# Fitting a helical minibinder to a Vibrio DsbA family protein

A binder for this site on a DsbA family protein from an unclassified Vibrio had to reconcile different kinds of chemistry. Aromatic rings offered surfaces to cover, loops exposed hydrogen-bonding groups, and lysine and arginine placed positive charge nearby. All structures and binding outcomes described here were computed, not measured.

Target sequence: MVKVHVFYDPMCGWCYGATPLMEMIENHAHFDLCLHPGGMVSYRSVKPDFRQHILHSDKHISERTDAKFGESYLSKVASNKEFILDSFLPTRAILLAESLGISSLKSLKEIQRAHYFDGSDITQPAILAKVMQNLGGNLVEWHQALANQEQPEIAKIKASKQLMKALNVTSYPTFVAESDGQYISLQHSDYYGNPALWLQHLEHKLLNGTS

Starting minibinder sequence: MADESDFTEEELDVIEEALIFFMNYVQDPRLARPGRRNPELRARIREVLRIVEILRRISPSFEPYYRRFGRKLRRLL

Backbone model:
């Protein structure tokens, strides 16, 4: 088994565009997908000039990937309505889901769909609980777990940042294979919109040696 | 113990957040050197480079961040 580390963030638009590439790894018999949340944004109301930046970035992502940004989301970002970003509560949801046997990638995708397509405020525990219920479990238990004092995301994000520093990672998403104690940087950005070609590349690079 | 005049871990996290955000802003997977093709972006990259150079001088704890981000920022010019 070859571990493929992905440094990501729930609030990163390029990570949303990269989930098909992550799926190809997760569904492969010889790869082990390891997701590392970065904590890119601490709970923050988005300023007007940054909203324009997000809209520009989202357009570029939609042109390069198959990611779909919903009308409700785009209208919210373009409006005067409150728009809050937070990496920490969604990461908590992903970790709690993992403890219940739910794939972290499935959890990430569901949260990203809610945020980027539906325009839901996943920074609110009650709303995020409803999103996570789509993956299984009890709504009340989800809401209690997401609203509670325990913050497993803090230690996980700290560990991710330590590994990012050790591997010189500076952006999200970043893909790094680990094989026989060695770390191999992967150029995933060449394969946006081309997940089948991405998988073929990974197999040649990581499983069959050079060809 | 952290030096009282040095950045705290929390302060370094905030600076790192800003730097990673900027890296995501200026990178275009289609372009190796986006600063070469956009004078305004080139100026912004140079401004951020100056900031990380200043932070390196005033903060021993920032040195690993300077090595990590400084090289990559220069490659974007």
């Amino acid at each position: 088994m070859v571990k493929v580390h992905v440094f990501y963030d729930p609030m990163c638009g390029w990570c949303y565009g990269a989930t098909p590439l992550m799926e190809m790894i997760e569904n492969h018999a010889h790869f082990d997908l390891c997701l590392h949340p970065g904590g890119m944004v601490s709970y923050r109301s988005v300023k007007p000039d940054f909203r324009q930046h997000i809209l520009h970035s989202d357009k570029h992502i939609s042109e390069r990937t198959d990611a779909k940004f919903g009308e409700s989301y785009l209208s919210k970002v373009a409006s005067n309505k409150e728009f809050i970003l937070d990496s920490f509560l969604p990461t908590r949801a992903i970790l709690l889901a993992e403890s219940l046997g739910i794939s972290s990638l499935k959890s990430l995708k569901e949260i990203q769909r809610a945020h980027y397509f539906d325009g839901s405020d996943i920074t609110q525990p009650a709303i995020l609980a409803k999103v996570m219920q789509n993956l299984g479990g009890n709504l009340v238990e989800w809401h209690q777990a997401l609203a509670n004092q325990e913050q497993p995301e803090i230690a996980k994000i700290k560990a991710s940042k330590q590994l990012m520093k050790a591997l010189n990672v500076t952006s999200y998403p970043t893909f790094v294979a680990e094989s026989d104690g060695q770390y191999i940087s992967l150029q995933h950005s060449d394969y946006y919109g081309n997940p089948a070609l991405w998988l073929q590349h990974l197999e040649h690079k990581l499983l069959n040696g050079t060809s | 113990m952290a030096d009282e005049s040095d950045f705290t871990e929390e302060e370094l996290d905030v600076i790192e957040e800003a730097l990673i955000f900027f890296m995501n802003y200026v990178q275009d997977p289609r372009l190796a050197r986006p600063g070469r093709r956009n004078p305004e972006l080139r100026a912004r990259i140079r401004e951020v480079l100056r900031i990380v150079e200043i932070l390196r001088r005033i903060s021993p704890s920032f040195e690993p961040y300077y090595r990590r981000f400084g090289r990559k920022l220069r490659r974007l010019l």

The 77-residue binder met the target through helices 1 and 3. Each variant carried one swap and was compared with the template, the best design up to that point.

## Helix 3 and the target's loop

The first variant had glutamate in place of Lys72, which had hydrogen-bonded to the target's Thr170 and Asn168 backbone and packed against that threonine. The binder was now predicted to bind more readily, and this variant became the template. Glu72 kept only the packing, and binder Pro29 lost touch with target Ser189. These losses did not explain the gain, though negative charge may have suited a lysine-bearing surface.

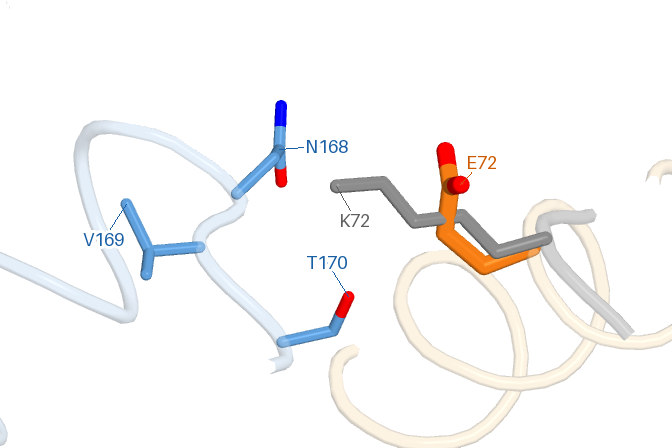
Glutamate in place of Lys72 near target Asn168, Val169 and Thr170, with the old side chain gray, the new one orange and the target's residues blue. Dashes in these pictures mark polar contacts in a single prediction; only those that persist from model to model count as bonds in the text.

## The acidic stretch of helix 1

Tryptophan in place of Glu16 replaced a side chain that had grazed the target's Lys161. The predicted change in binding was a large decrease. No reliable pose emerged, perhaps because a bulky, neutral ring was a poor substitute for an acid near target lysines.

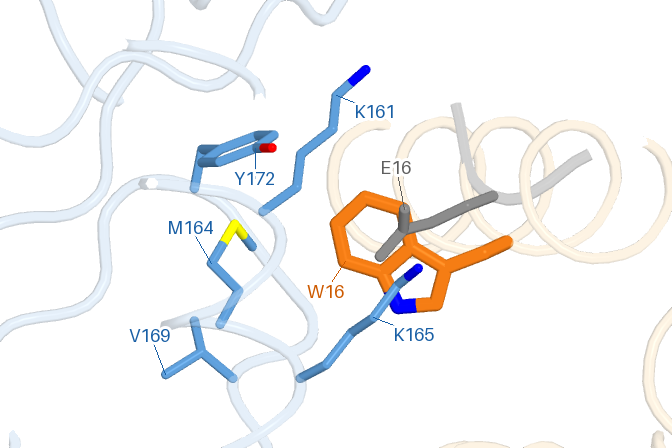
Tryptophan in place of Glu16, with target Lys161, Met164 and Lys165.

Arginine in place of Glu17 reversed the charge of a residue that had brushed the target's Gly39. Predicted binding moved in neither direction, and the template stayed. Arg17 lay near the like charge of target Lys161, which suggested that an acid was not essential here.

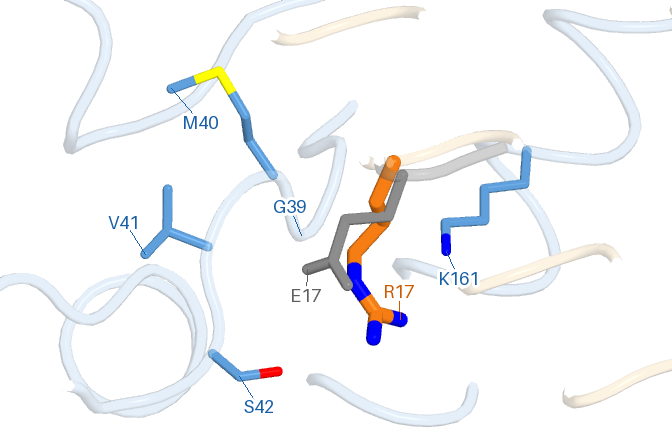
Arginine in place of Glu17, with target Gly39, Ser42 and Lys161.

Leucine in place of Glu17 put a hydrocarbon at the same light contact with target Gly39. The binder was now expected to bind far less readily. It could not be placed with confidence, and since arginine had been tolerated, lost polarity seemed a likelier cause than lost negative charge.

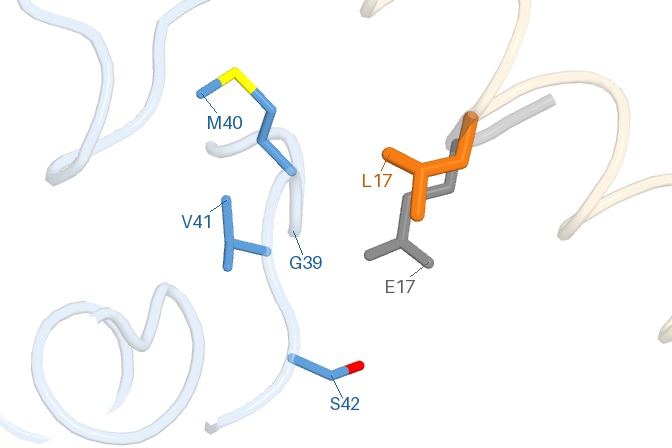
Leucine in place of Glu17, with target Gly39, Met40 and Ser42.

## Across the faces of helices 1 and 3

Lysine in place of Met23 altered a side chain that had rested against the target's Thr170. The computed result was a large decrease in binding. The model settled on no convincing arrangement, plausibly because a charge had entered a spot suited to nonpolar packing.

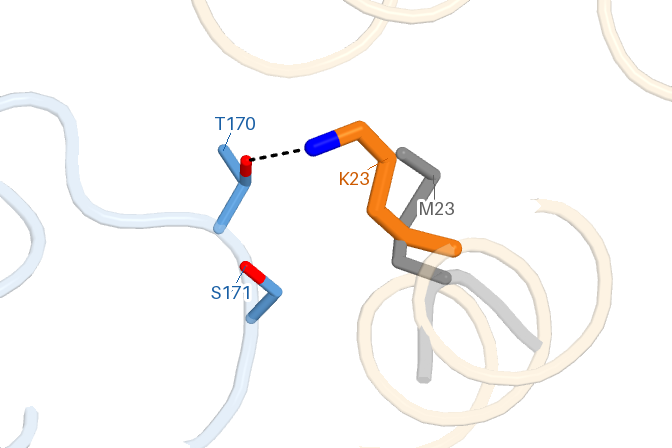
Lysine in place of Met23, with target Thr170 and Ser171.

Leucine in place of Arg30 removed a residue that had lain against the target's Arg64 despite their like charges. Predicted binding turned sharply downward. The pose became uncertain, so any relief of repulsion apparently failed to make up for losing arginine's reach or polarity.

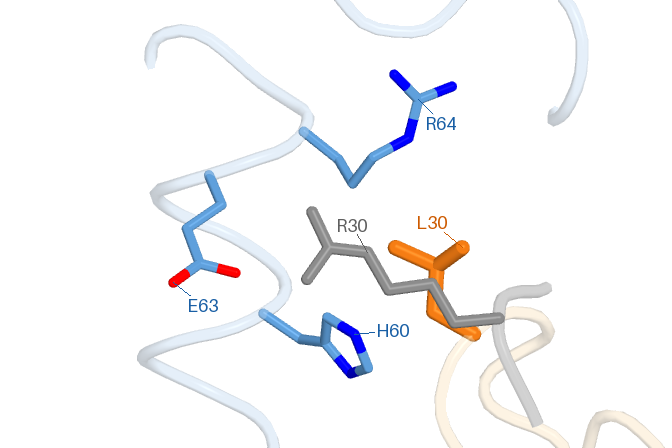
Leucine in place of Arg30, with target His60, Glu63 and Arg64.

Histidine in place of Glu17 again changed the residue skimming target Gly39. The binder was predicted to bind about as before, and the swap was not kept. His17 packed against target Met40 and hydrogen-bonded to its backbone, while binder Asn24 also reached that methionine. Like arginine, histidine fitted the inference that this position needed polarity more than a particular charge.

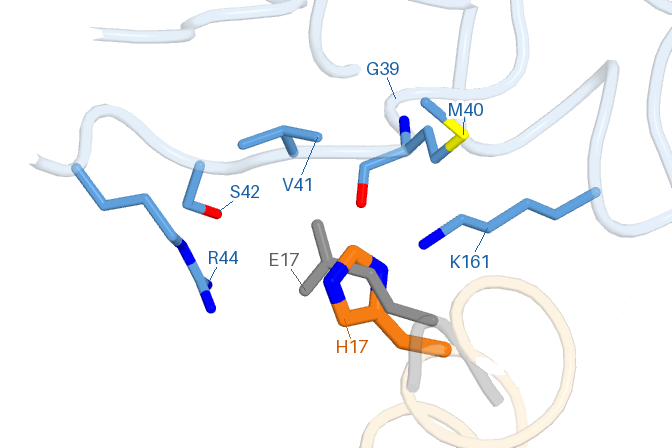
Histidine in place of Glu17, with target Met40, Ser42 and Lys161.

Methionine in place of Tyr65 exchanged a ring that had only grazed the target's Lys165 in this template. The computed change in binding was negligible, and tyrosine stayed. Met65 made no lasting contact, which implied that the ring had contributed little at this stage.

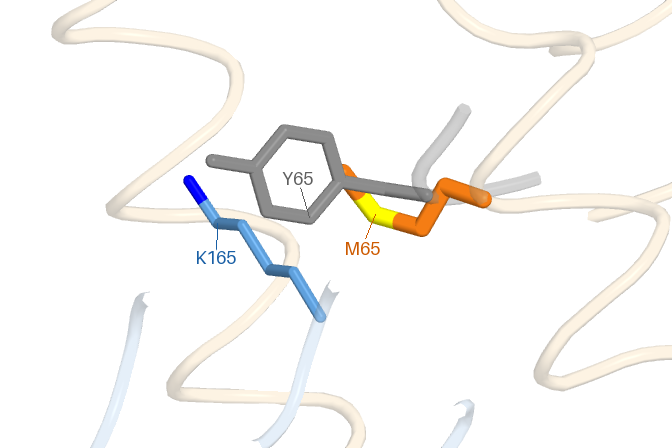
Methionine in place of Tyr65, with target Lys165.

## Around the target's Trp14

Serine in place of Asp28 shortened and neutralized a side chain that had pressed against the target's Trp14. Predicted binding moved strongly upward, and this variant became the template. Ser28 both packed against and hydrogen-bonded to target Trp14 and Ser57. Binder Gln27 traded its hydrogen bond to target Ser171 for one to the Tyr172 backbone, and also met Trp14. A small hydroxyl probably fitted where a carboxylate had been costly to shield from water.

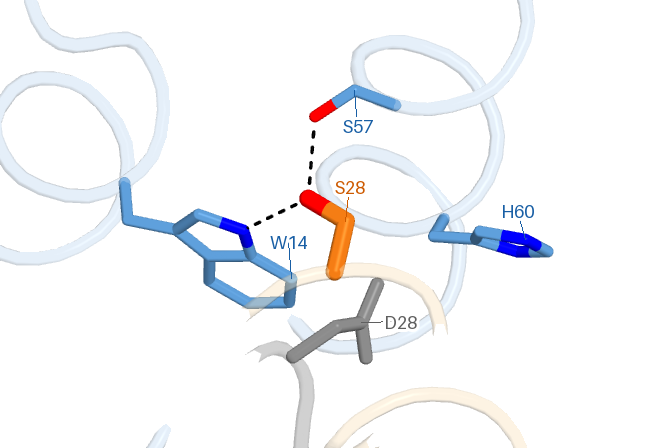
Serine in place of Asp28, with target Trp14, Ser57 and His60.

Tryptophan in place of Gln27 changed the residue that now touched target Trp14 and bonded to the Tyr172 backbone. The binder was expected to bind far less readily. No dependable pose was found; the ring may have been too large or unable to reproduce the amide's hydrogen bond.

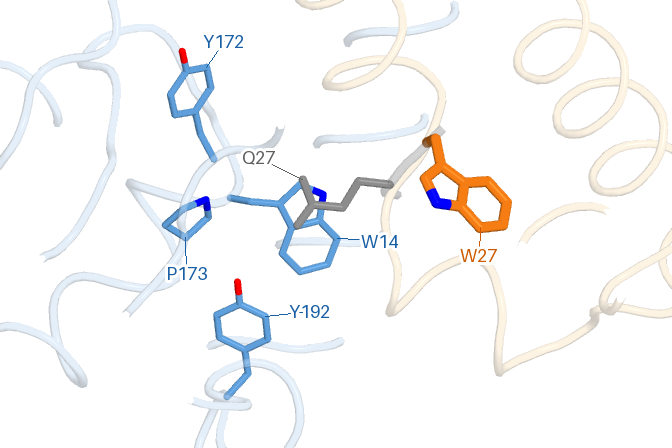
Tryptophan in place of Gln27, with target Trp14, Tyr172 and Tyr192.

Phenylalanine in place of Ser28 replaced the hydroxyl bonded to target Trp14 and Ser57. The predicted change was a large decrease in binding. The complex lost any well-defined arrangement, consistent with a tight, polar niche that suited serine better than either aspartate or a ring.

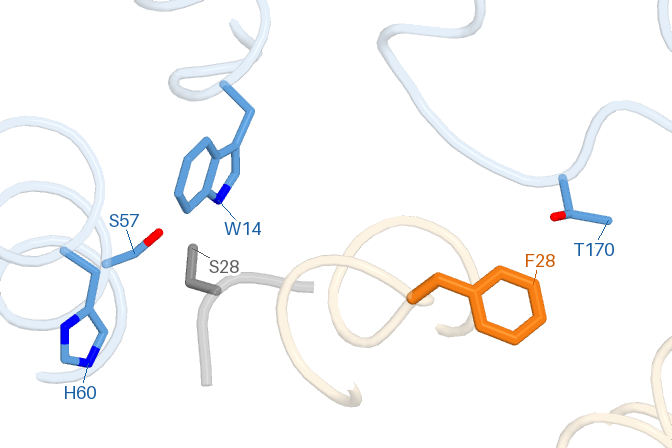
Phenylalanine in place of Ser28, laid onto the earlier design's pose, with target Trp14, Ser57 and His60.

## The binder's amino-terminal region

Asparagine in place of Ser5 altered a loop residue with no persistent target contact. Computed binding showed no real shift, and the template stayed. Asn5 likewise remained clear of the target, presumably explaining the indifference.

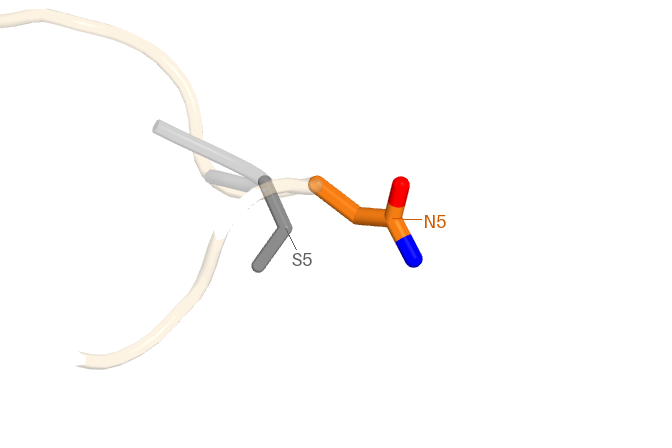
Asparagine in place of Ser5, with no target residue close enough to be drawn.

Tryptophan in place of Asp13 removed the binder's helix 1 partner in a salt bridge with target Lys165. The binder was now predicted to bind much less readily. Its placement became unreliable, and either the lost charge pair or the added bulk could have been responsible.

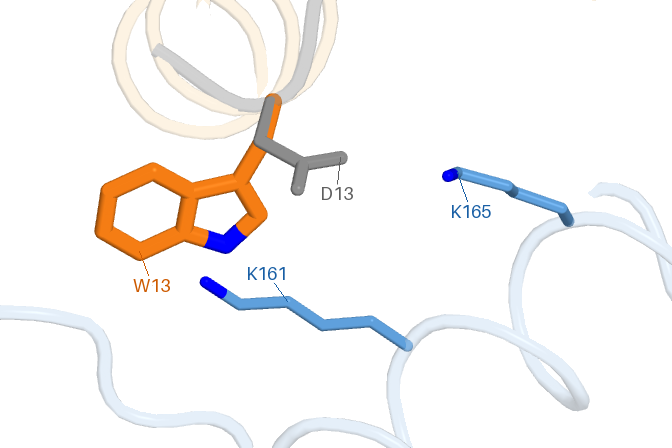
Tryptophan in place of Asp13, laid onto the earlier design's pose, with target Lys161 and Lys165.

## The target's loop from Thr170 to Tyr172

Aspartate in place of Glu72 shortened an acid that by now only brushed target Thr170. The computed effect was a large decrease in binding. Asp72 hydrogen-bonded to that threonine, but the binder shifted. It gained contacts with target Lys158, Ser42 and Met40, while binder Asp13 and Tyr65 lost their bonds to target Lys165 and binder Gln27 left target Trp14. Charge alone evidently did not suffice; glutamate's length or greater helix-forming tendency may have mattered.

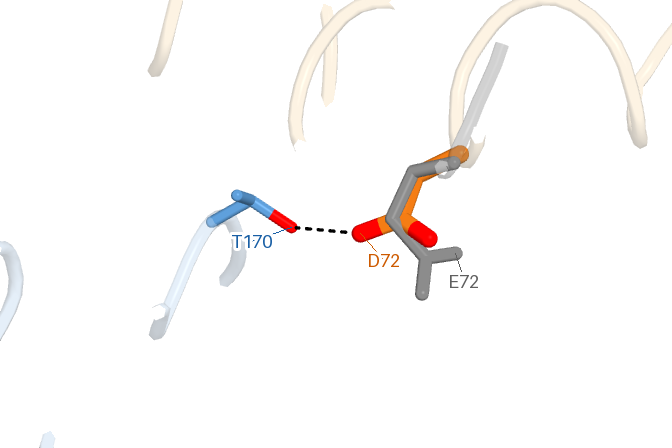
Aspartate in place of Glu72, with target Thr170.

Aspartate in place of Asn24 gave a charge to a residue that had packed against target Ser171 and hydrogen-bonded to the Tyr172 backbone. Predicted binding went steeply downward. No trustworthy pose remained. The shapes were nearly identical, so the likely cause was burying a charge or losing the amide's hydrogen-bond donor.

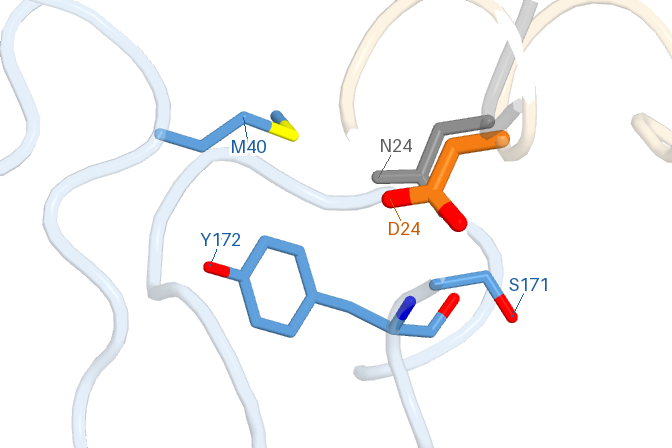
Aspartate in place of Asn24, laid onto the earlier design's pose, with target Met40, Ser171 and Tyr172.

## Near the target's His56 and His60

Glutamate in place of Pro29 replaced a rigid helix 1 residue that had grazed target His60. The binder was predicted to bind more readily, and this variant became the template. Glu29 merely brushed target His56, while binder Leu31 gained packing against target Ser189. Binder Gln27 lost its contacts with target Trp14 and Tyr172, and binder Ser28 no longer packed against target Ser57. The contacts offered no clear explanation, though removing proline may have let the helix settle differently.

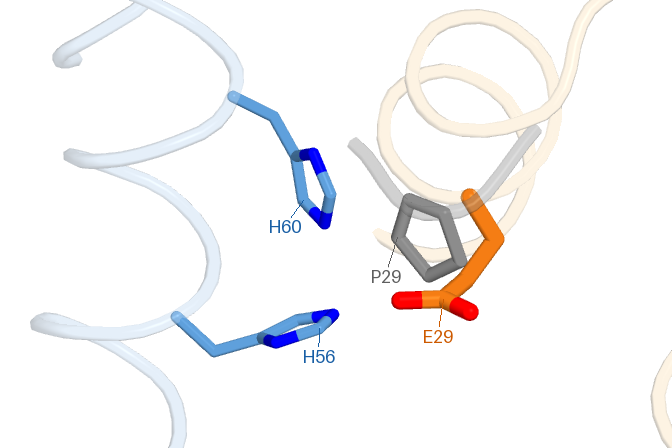
Glutamate in place of Pro29, with target His56 and His60.

## The nonpolar side chains over the target's Thr170

Phenylalanine in place of Ile20 enlarged a side chain nestled against target Thr170 and Tyr172. The predicted change was a large decrease in binding. Phe20 additionally reached target Met164, Val169 and Ser171, and new contacts formed elsewhere. However, binder Glu17 lost a salt bridge to target Lys161, binder Asn24 left target Ser171, and binder Ser28 lost its hydrogen bond to target Trp14. The ring seemed to gain contact at the expense of the surrounding fit.

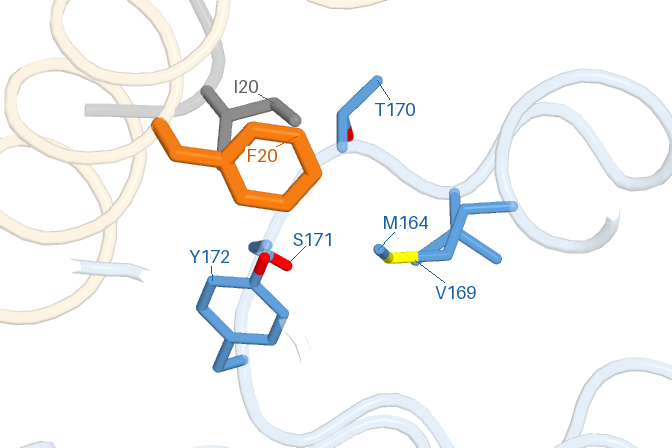
Phenylalanine in place of Ile20, with target Met164, Thr170 and Tyr172.

Tyrosine in place of Phe69 added a hydroxyl to a ring lying against target Thr170. Computed binding moved far downward. Tyr69 kept the same packing, so the contacts did not account for the loss; an unpaired hydroxyl was one possibility.

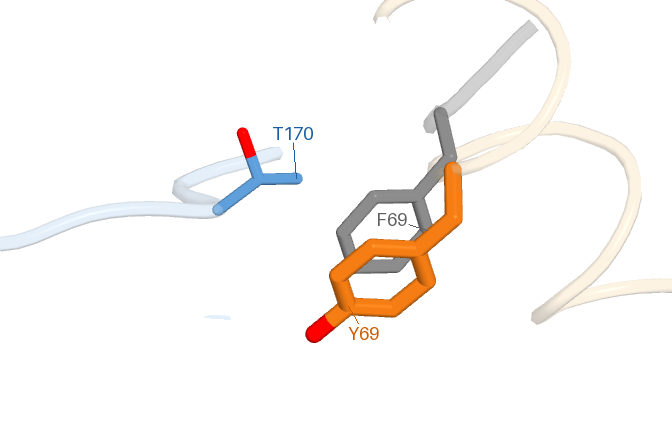
Tyrosine in place of Phe69, with target Thr170.

## What the target wanted from a binder

The best design carried glutamate in place of Lys72, serine in place of Asp28 and glutamate in place of Pro29. It had a confidently modelled interface and was predicted to bind far better than the starting design.

Final sequence: MADESDFTEEELDVIEEALIFFMNYVQSERLARPGRRNPELRARIREVLRIVEILRRISPSFEPYYRRFGRELRRLL

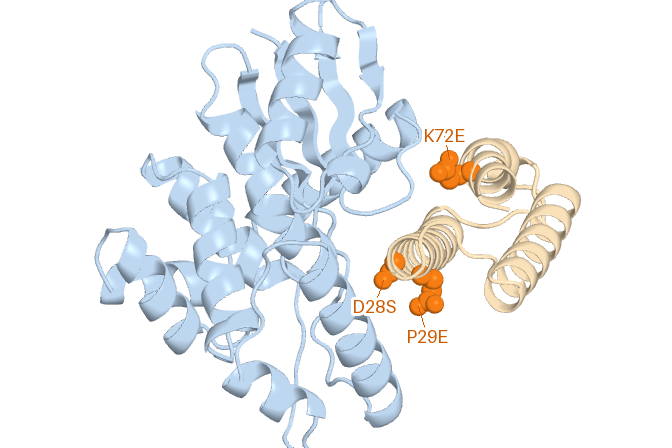
The whole final complex, with the target pale blue, the binder pale orange and the side chains that differ from the start as orange spheres.

The predictions favored nonpolar side chains over target Thr170, supplied by binder Ile20, Met23 and Phe69. They also favored a neutral amide at binder position 24, bonded to the target's Tyr172 backbone, and a small hydroxyl at 28, bonded to target Trp14 and Ser57.

Acids suited the target's lysines: in the final model, binder Glu16 paired with Lys165 and binder Glu17 with Lys161, although position 17 had accepted other polar residues. Glutamate was preferred at binder positions 29 and 72 despite little direct contact. Binder Phe21 on target Phe50, Leu31 on target Trp14 and Ser189, Ala32 on target His60, and Arg68 along the target's loop also supported the interface but were never varied. Binder Tyr65 bonded to target Lys165, though it had earlier seemed replaceable.

The predictions disfavored large rings at binder positions 13, 16, 20, 27 and 28, charge at 23 or 24, leucine at 17 or 30, a hydroxyl on the ring at 69, and a shorter acid at 72. Extra contacts were not enough in themselves; the models favored side chains whose size and polarity matched their surroundings.